# Shaping a nanobody against an archaeal cold-shock protein

The target is CspA, an archaeal protein containing a cold-shock DNA-binding domain. The site lies across its β-strands and adjoining loops, where exposed aromatic side chains are bordered by charged ones.

Target sequence: MPQGTVKWFNRVKGFGFIEKEDGNDVFVHKSDVSGTIDEGDEVEYELGESPDGRACATNVSKVE

Starting nanobody: EVKLVESGGGLVQPGGSLRLSCAASGFTLEEELIGWYRQTPGKQRDLVADIFGDRHIYYGDSVKGRFTISRDNTKNTVYLQMNSLKPEDTAVYYCARIDPDGPNWYPYWGQGTQVTVSS

Modelled complex:
Amino acid sequence: MPQGTVKWFNRVKGFGFIEKEDGNDVFVHKSDVSGTIDEGDEVEYELGESPDGRACATNVSKVE
Amino acid sequence: EVKLVESGGGLVQPGGSLRLSCAASGFTLEEELIGWYRQTPGKQRDLVADIFGDRHIYYGDSVKGRFTISRDNTKNTVYLQMNSLKPEDTAVYYCARIDPDGPNWYPYWGQGTQVTVSS
Repeated sequence: MPQGTVKWFNRVKGFGFIEKEDGNDVFVHKSDVSGTIDEGDEVEYELGESPDGRACATNVSKVE
Repeated sequence: EVKLVESGGGLVQPGGSLRLSCAASGFTLEEELIGWYRQTPGKQRDLVADIFGDRHIYYGDSVKGRFTISRDNTKNTVYLQMNSLKPEDTAVYYCARIDPDGPNWYPYWGQGTQVTVSS
């Protein structure tokens, strides 16, 4: 599974971005996250696509 | 009532420039994810660029280096400066906001503004 680092996550708005190892940041919504994540956490995720064509991270979980 | 109004489209020659505006009402741009999308006939809407506060800006590969997204909080407006325009940039451009707390958390769309790049 791809891995990345949480760039930031806004708990009030319920979304954030994961910094990919070699690309653009990928959007993540709180509904796709198992547990909690914060800025600087290493995460595993899968790439998905929204109906409007936005790349999204799914099945996001903190790497421990 | 949340409303986004796009403007600034038009007909321009290849190599020309246009500046699109997205005026927001019913909410403030601070702490909102605002993006520009474009759609050509027969194709899906593509993310062109988005901006979140002072912390995040993204550009699609086909526009990187030519387009610049910015915002002006005093005017509650997001801009897309488009330079070195190509015929491939011809599309209807839409401004959108992510609403993650709604049942339809992918964005509300404006009516769009037509950009045509042709000699």

Every structure and every effect on binding here comes from computation, not experiment. Residues are numbered sequentially along each chain, not by an antibody scheme. Mutations are always in the binder, and each variant is compared with the baseline, the best design so far.

## Variant 1

Q: Is the Ile98Leu variant worse at binding than the baseline?

A: No, it is predicted to be equivalent. In CDR3, Ile98 only grazes target Phe27, while leucine rests against target Phe15. The two similar hydrophobic side chains seem to serve equally well, and isoleucine stays.

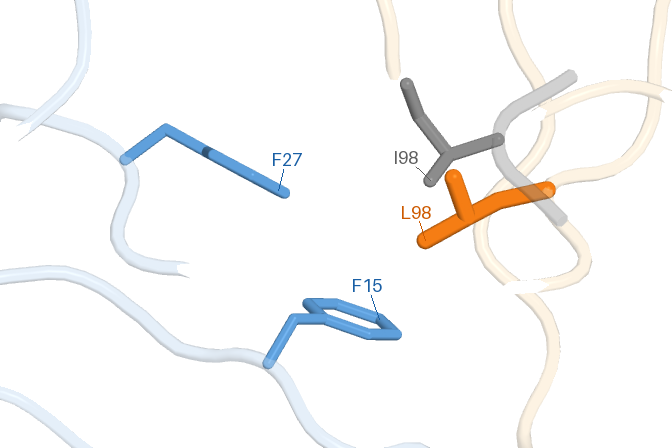
Ile98Leu beside target Phe15 and Phe27, with the old side chain gray, the new one orange and target residues blue. The close-ups each come from a single predicted structure, whose polar contacts are dashed; a bond that most other predictions lack is treated as absent in the text.

## Variant 2

Q: Up, down or flat: where does binding go after Pro100Thr?

A: Up, in the prediction. CDR3's Pro100 lies against target Phe15 and makes a backbone hydrogen bond to target His29. Threonine keeps both, packs against that histidine and hydrogen-bonds to the backbone of target Lys13. Its ability to donate hydrogen bonds, which proline lacks, may explain the gain. Thr100 joins the baseline.

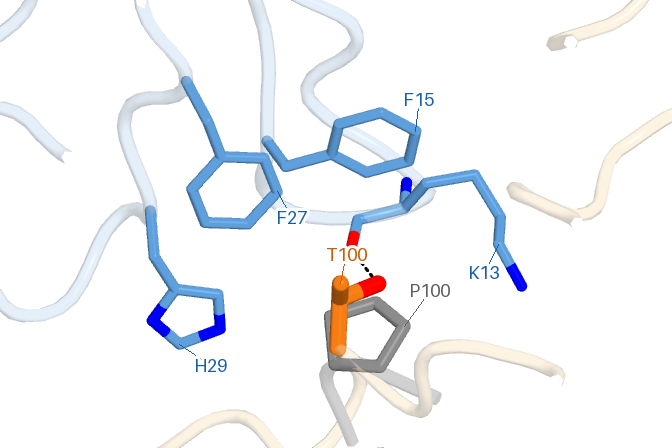
Pro100Thr with target Lys13, Phe15, Phe27 and His29.

## Variant 3

Q: Do Glu32Thr, Leu33Asp, His56Tyr and Pro103Thr cost any binding?

A: Yes, much predicted binding is lost, and no reliable complex emerges. In the baseline's CDR1, Glu32 forms a salt bridge with target Lys13, and Leu33 covers target Phe15 and Phe27. Removing that pairing and placing a carboxylate against aromatic rings are plausible penalties, though neither is tested alone.

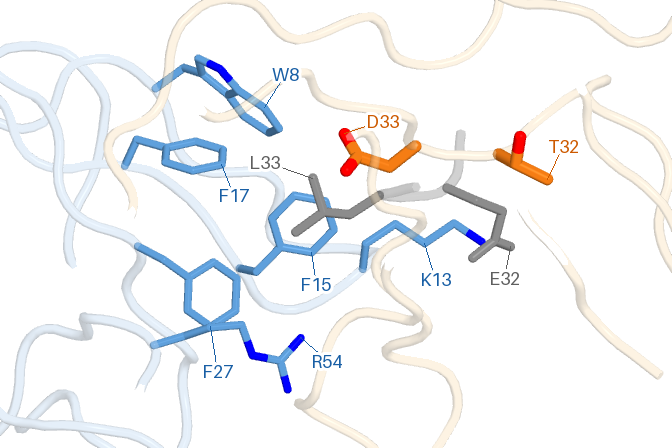
Leu33Asp and Glu32Thr with target Lys13, Phe15 and Phe27.

## Variant 4

Q: Imagine the baseline with Glu32Asp, Asp50Leu, Phe52Val and Trp105Leu. How would its affinity compare?

A: Predicted affinity is far lower, and the binder cannot be placed with confidence. CDR3's Trp105 normally spreads over target Phe27, His29, Ser50 and their neighbours, a surface leucine probably cannot cover. Asp50Leu also removes the CDR2 charge that pairs with target Arg54.

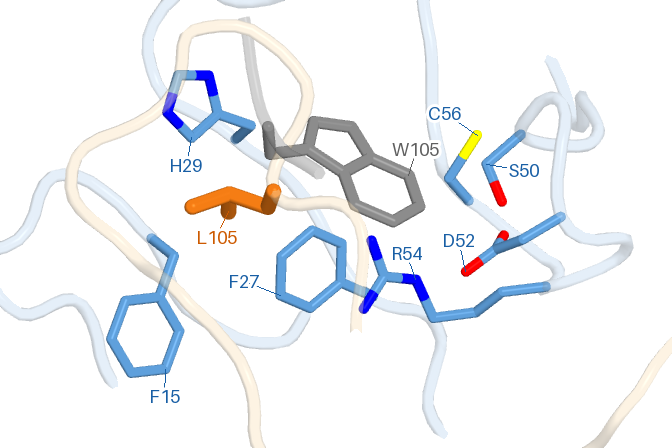
Trp105Leu with target Phe27, His29, Ser50 and Arg54.

## Variant 5

Q: Would you expect His56Phe, Ile98Val, Thr100Arg and Asp101Glu to help the binder engage?

A: No, they are predicted to hinder it. The binder shifts, and CDR2's Phe56 reaches target Lys7 and Trp8 as well as Phe17. In CDR3, however, Arg100 lacks threonine's hydrogen bonds, and Glu101 loses the salt bridge to target Lys13. These polar losses may outweigh the added packing.

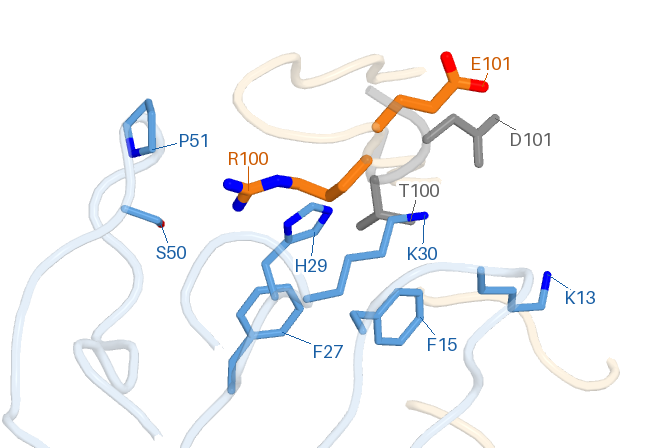
Thr100Arg and Asp101Glu with target Lys13, Phe27, His29 and Lys30.

## Variant 6

Q: Is a variant with Phe52Thr, Gly102Arg, Asn104Tyr and Trp105Phe worse at binding?

A: Yes, it is computed to be worse. The binder moves, and CDR3's Tyr104 gains a hydrogen bond to target Asp32, while Thr52 still meets target Trp8 and Phe15. Phe105 holds none of tryptophan's contacts, suggesting that a smaller aromatic ring is a poor substitute in this altered loop.

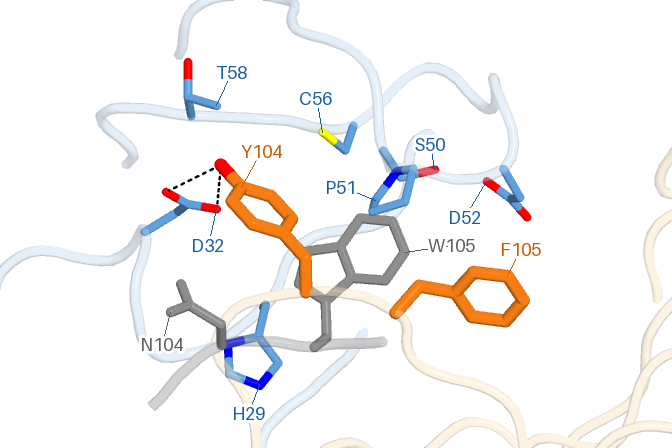
Trp105Phe and Asn104Tyr with target His29, Asp32, Pro51 and Cys56.

## Variant 7

Q: Is binding up, down or flat after Leu33Ile and Asn104Ser?

A: Down, as modelled. Ile33 adds target Phe17 to leucine's contacts, and Ser104 remains as peripheral as asparagine. Elsewhere, binder Glu32 and Asp101 both lose their salt bridges to target Lys13, so the cost of these conservative mutations may be indirect.

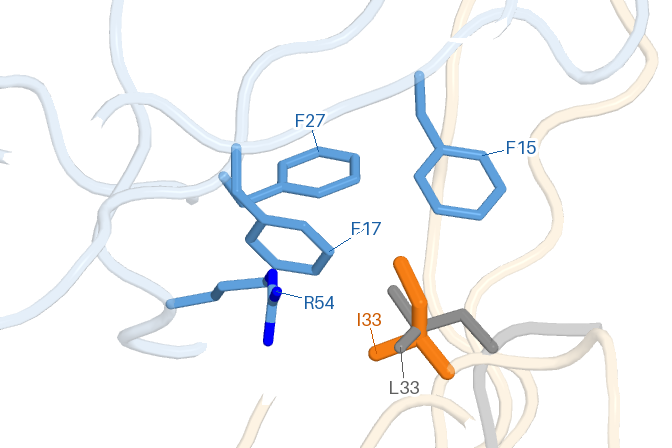
Leu33Ile with target Phe15, Phe17 and Phe27.

## Variant 8

Q: Is there a binding cost to Asp50Ala and Asn104Ile?

A: Yes, predicted binding falls. Alanine cannot keep Asp50's salt bridge to target Arg54, and Ile104 still only brushes target His29 and Ser31. Binder Glu32 also parts from target Lys13, making lost charge pairing a likely cause.

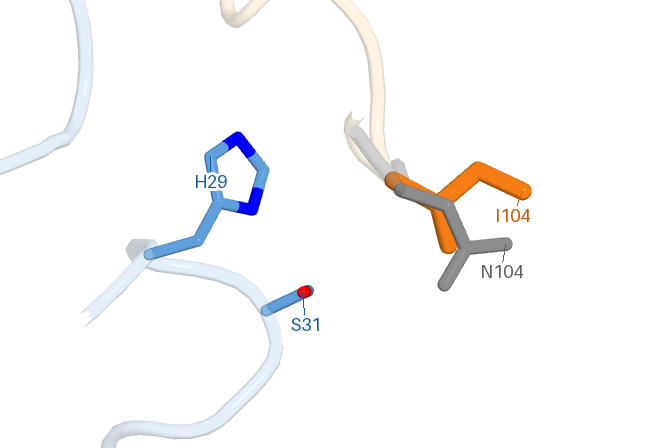
Asn104Ile with target His29 and Ser31.

## Variant 9

Q: Suppose the binder differs from the baseline only by Arg55Gly. How does its affinity compare?

A: It is expected to be lower. In CDR2, Arg55 lies against target Trp8. Glycine removes that side chain and may loosen the loop, but there is no trustworthy bound structure to show which matters.

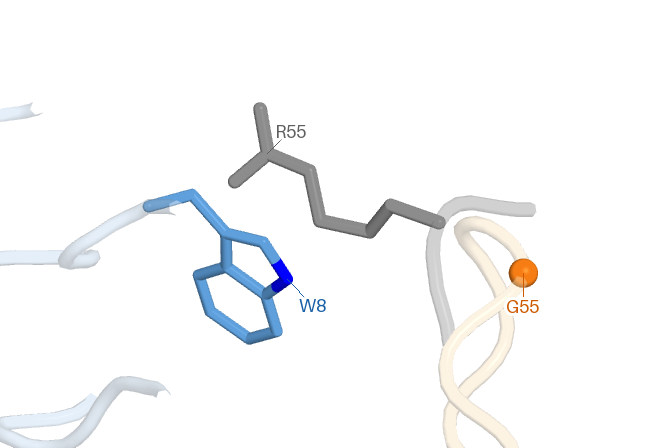
Arg55Gly with target Trp8.

## Variant 10

Q: Should His56Met and Pro103Ser help the binder engage?

A: No, modelled binding weakens, and the binder's placement becomes uncertain. The baseline's His56 sits against target Phe17, while Pro103 in CDR3 hardly reaches the target. Exchanging both rings for more flexible residues could cost packing or loop rigidity.

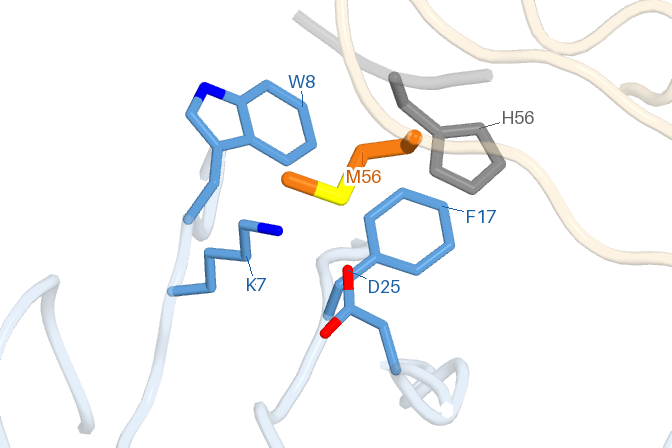
His56Met with target Lys7, Trp8, Phe17 and Asp25.

## Variant 11

Q: Do Phe52Val and Pro107Thr cost anything in binding?

A: No, predicted binding improves. In CDR2, the smaller valine keeps phenylalanine's contacts with target Trp8 and Phe15. In CDR3, Thr107 hydrogen-bonds to target Asp52, which proline only skims. That bond may contribute, although the mutations are not tested separately. Both enter the baseline.

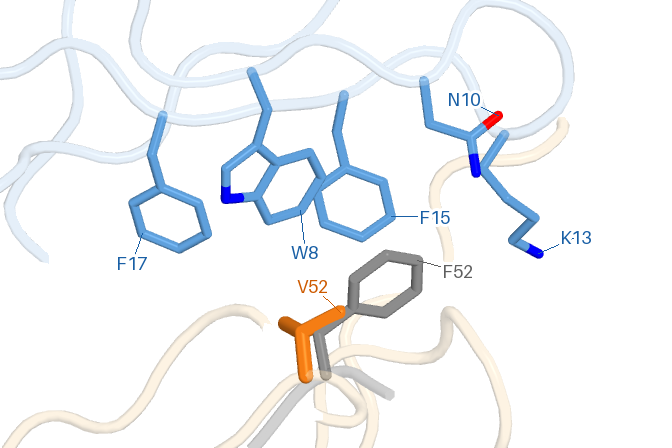
Phe52Val with target Trp8, Phe15 and Phe17.

## Variant 12

Q: Is binding worse with Glu32Tyr, Val52Thr, Arg55Gly and Thr107His?

A: Yes, it is predicted to be far worse. Thr52 and His107 preserve their predecessors' contacts, but Tyr32 cannot form the salt bridge to target Lys13, and Gly55 gives up target Trp8. The result agrees with the loss from Arg55Gly alone, and the missing charge may deepen it.

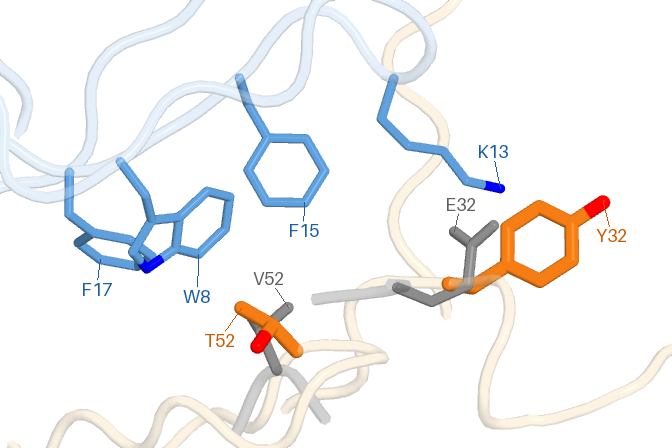
Val52Thr and Glu32Tyr with target Trp8, Lys13 and Phe15.

## Variant 13

Q: Up, down or flat: binding after Glu31Gln, Glu32Trp, His56Leu and Thr107Trp?

A: Sharply down, by prediction. CDR1's Gln31 loses a hydrogen bond to target Asn10. Trp32 and Trp107 merely lean on target Lys13 and Asp52, where the baseline has a salt bridge and a hydrogen bond. Leu56 widens its reach to target Lys7 and Trp8, but added packing apparently cannot replace matched polar partners.

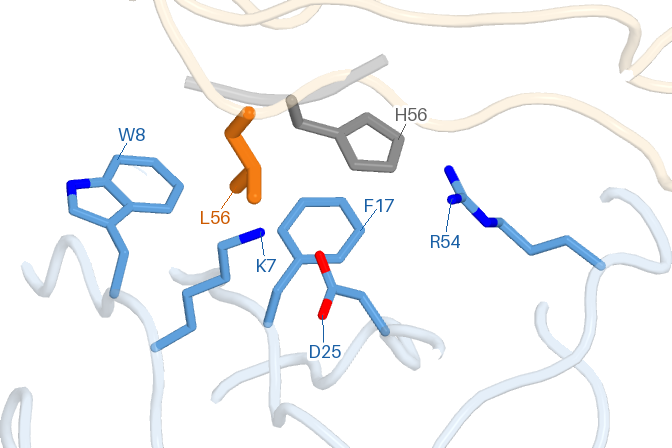
His56Leu with target Lys7, Trp8 and Phe17.

## Variant 14

Q: Picture the baseline with only Tyr58Phe. How would affinity compare?

A: Computed affinity is lower. CDR2's Tyr58 rests against target Asn24, whereas phenylalanine finds no lasting contact. The hydroxyl is the only difference, so it probably helps seat the ring beside this polar residue in the current orientation.

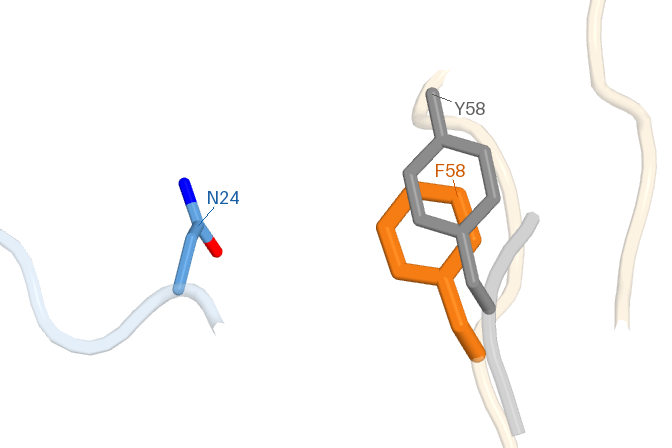
Tyr58Phe with target Asn24.

## Variant 15

Q: Would you expect Glu31Lys, Arg55Asn, Ile98Met and Asp101Arg to help?

A: No, they are predicted to hinder binding severely, leaving no dependable model of the complex. The baseline's Glu31 and Asp101 pair with target Asn10 and Lys13, and positive replacements could repel that lysine. The other mutations may disturb packing against target Trp8 and Phe27.

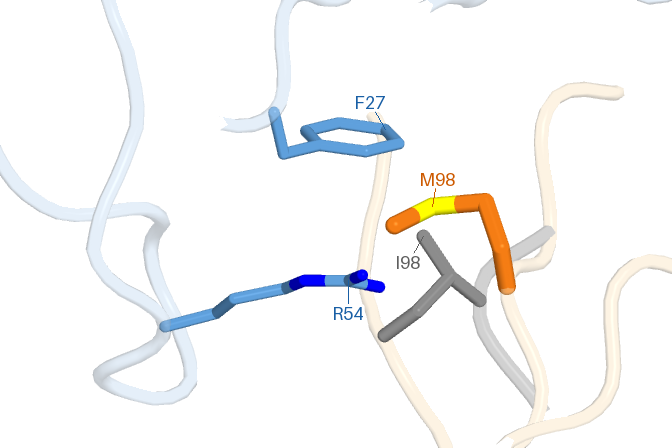
Ile98Met with target Phe27 and Arg54.

## Variant 16

Q: Is the variant with Asp54Glu, His56Leu, Tyr58Phe and Tyr106Ser worse at binding?

A: No, it is predicted to be better. The binder settles into a different position, where CDR2's Phe58 meets target Lys7, Trp8, Phe17 and Asp25, and Leu56 lies against the same tryptophan. Glu54 makes no stable contact, and CDR3's Ser106 only grazes target Asp52. Framework Tyr37 now reaches target Arg54, which loses its salt bridge to binder Asp50, and framework Gln44 meets target Glu49 and Ala55.

Since Tyr58Phe alone lowers predicted binding, its new role probably depends on the accompanying mutations and the shift. All four are carried forward.

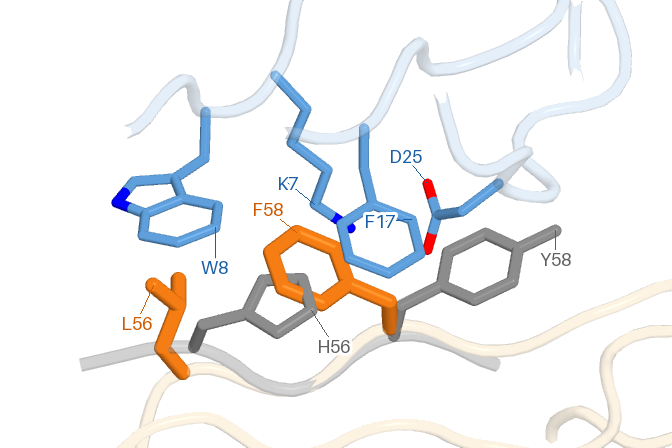
Tyr58Phe and His56Leu with target Lys7, Trp8, Phe17 and Asp25, the old binder superimposed on the new pose.

## Variant 17

Q: Do Leu29Val, Leu56His, Phe58Arg and Ile98Leu cost any binding?

A: Yes, the predicted loss is large. Arg58 hydrogen-bonds to the backbone of target Asp25 but gives up target Lys7 and Trp8, and framework contacts from Gln44 and Arg45 fall away. His56 still meets target Trp8, Leu98 keeps isoleucine's partners, and CDR1 position 29 stays off the interface. Losing the ring at 58 is therefore a plausible cause, though it is not isolated.

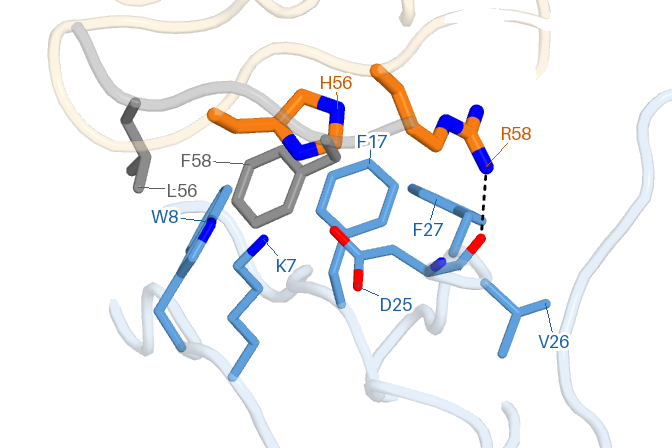
Phe58Arg and Leu56His with target Lys7, Trp8, Phe17 and Asp25.

## The final design

Variant 16 is the best overall, with a confidently modelled interface and far better predicted binding than the start. It carries Phe52Val, Asp54Glu, His56Leu, Tyr58Phe, Pro100Thr, Tyr106Ser and Pro107Thr.

Final sequence: EVKLVESGGGLVQPGGSLRLSCAASGFTLEEELIGWYRQTPGKQRDLVADIVGERLIFYGDSVKGRFTISRDNTKNTVYLQMNSLKPEDTAVYYCARIDTDGPNWSTYWGQGTQVTVSS

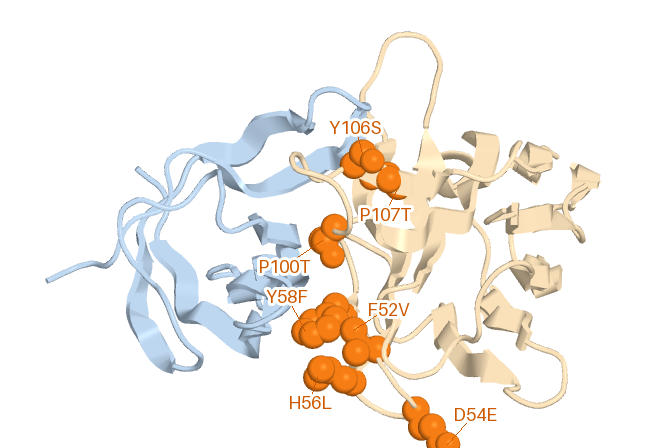
The final complex, with the target pale blue, the binder pale orange and side chains that differ from the start as orange spheres.

## What this target wants from a binder

The predictions favor hydrophobic cover for the target's aromatic face of Trp8, Phe15, Phe17 and Phe27. The binder supplies it with aliphatic side chains at 33, 52, 56 and 98, a broad tryptophan at 105 and, in the final orientation, phenylalanine at 58.

Around that face, they favor matched polar groups: glutamate at 32 for target Lys13, threonine over proline at 100, and a hydrogen-bond donor at 107 for target Asp52. The framework contributes too, with Tyr37 and Trp109 against target Arg54, and Asp61 paired with target Lys20.

The predictions argue against glycine at 55 and against removing the hydroxyl at 58 on its own. Less directly, because the mutations come in groups, they discourage charge at 33 or 58, smaller side chains at 105, and giving up the acidic partners of target Lys13.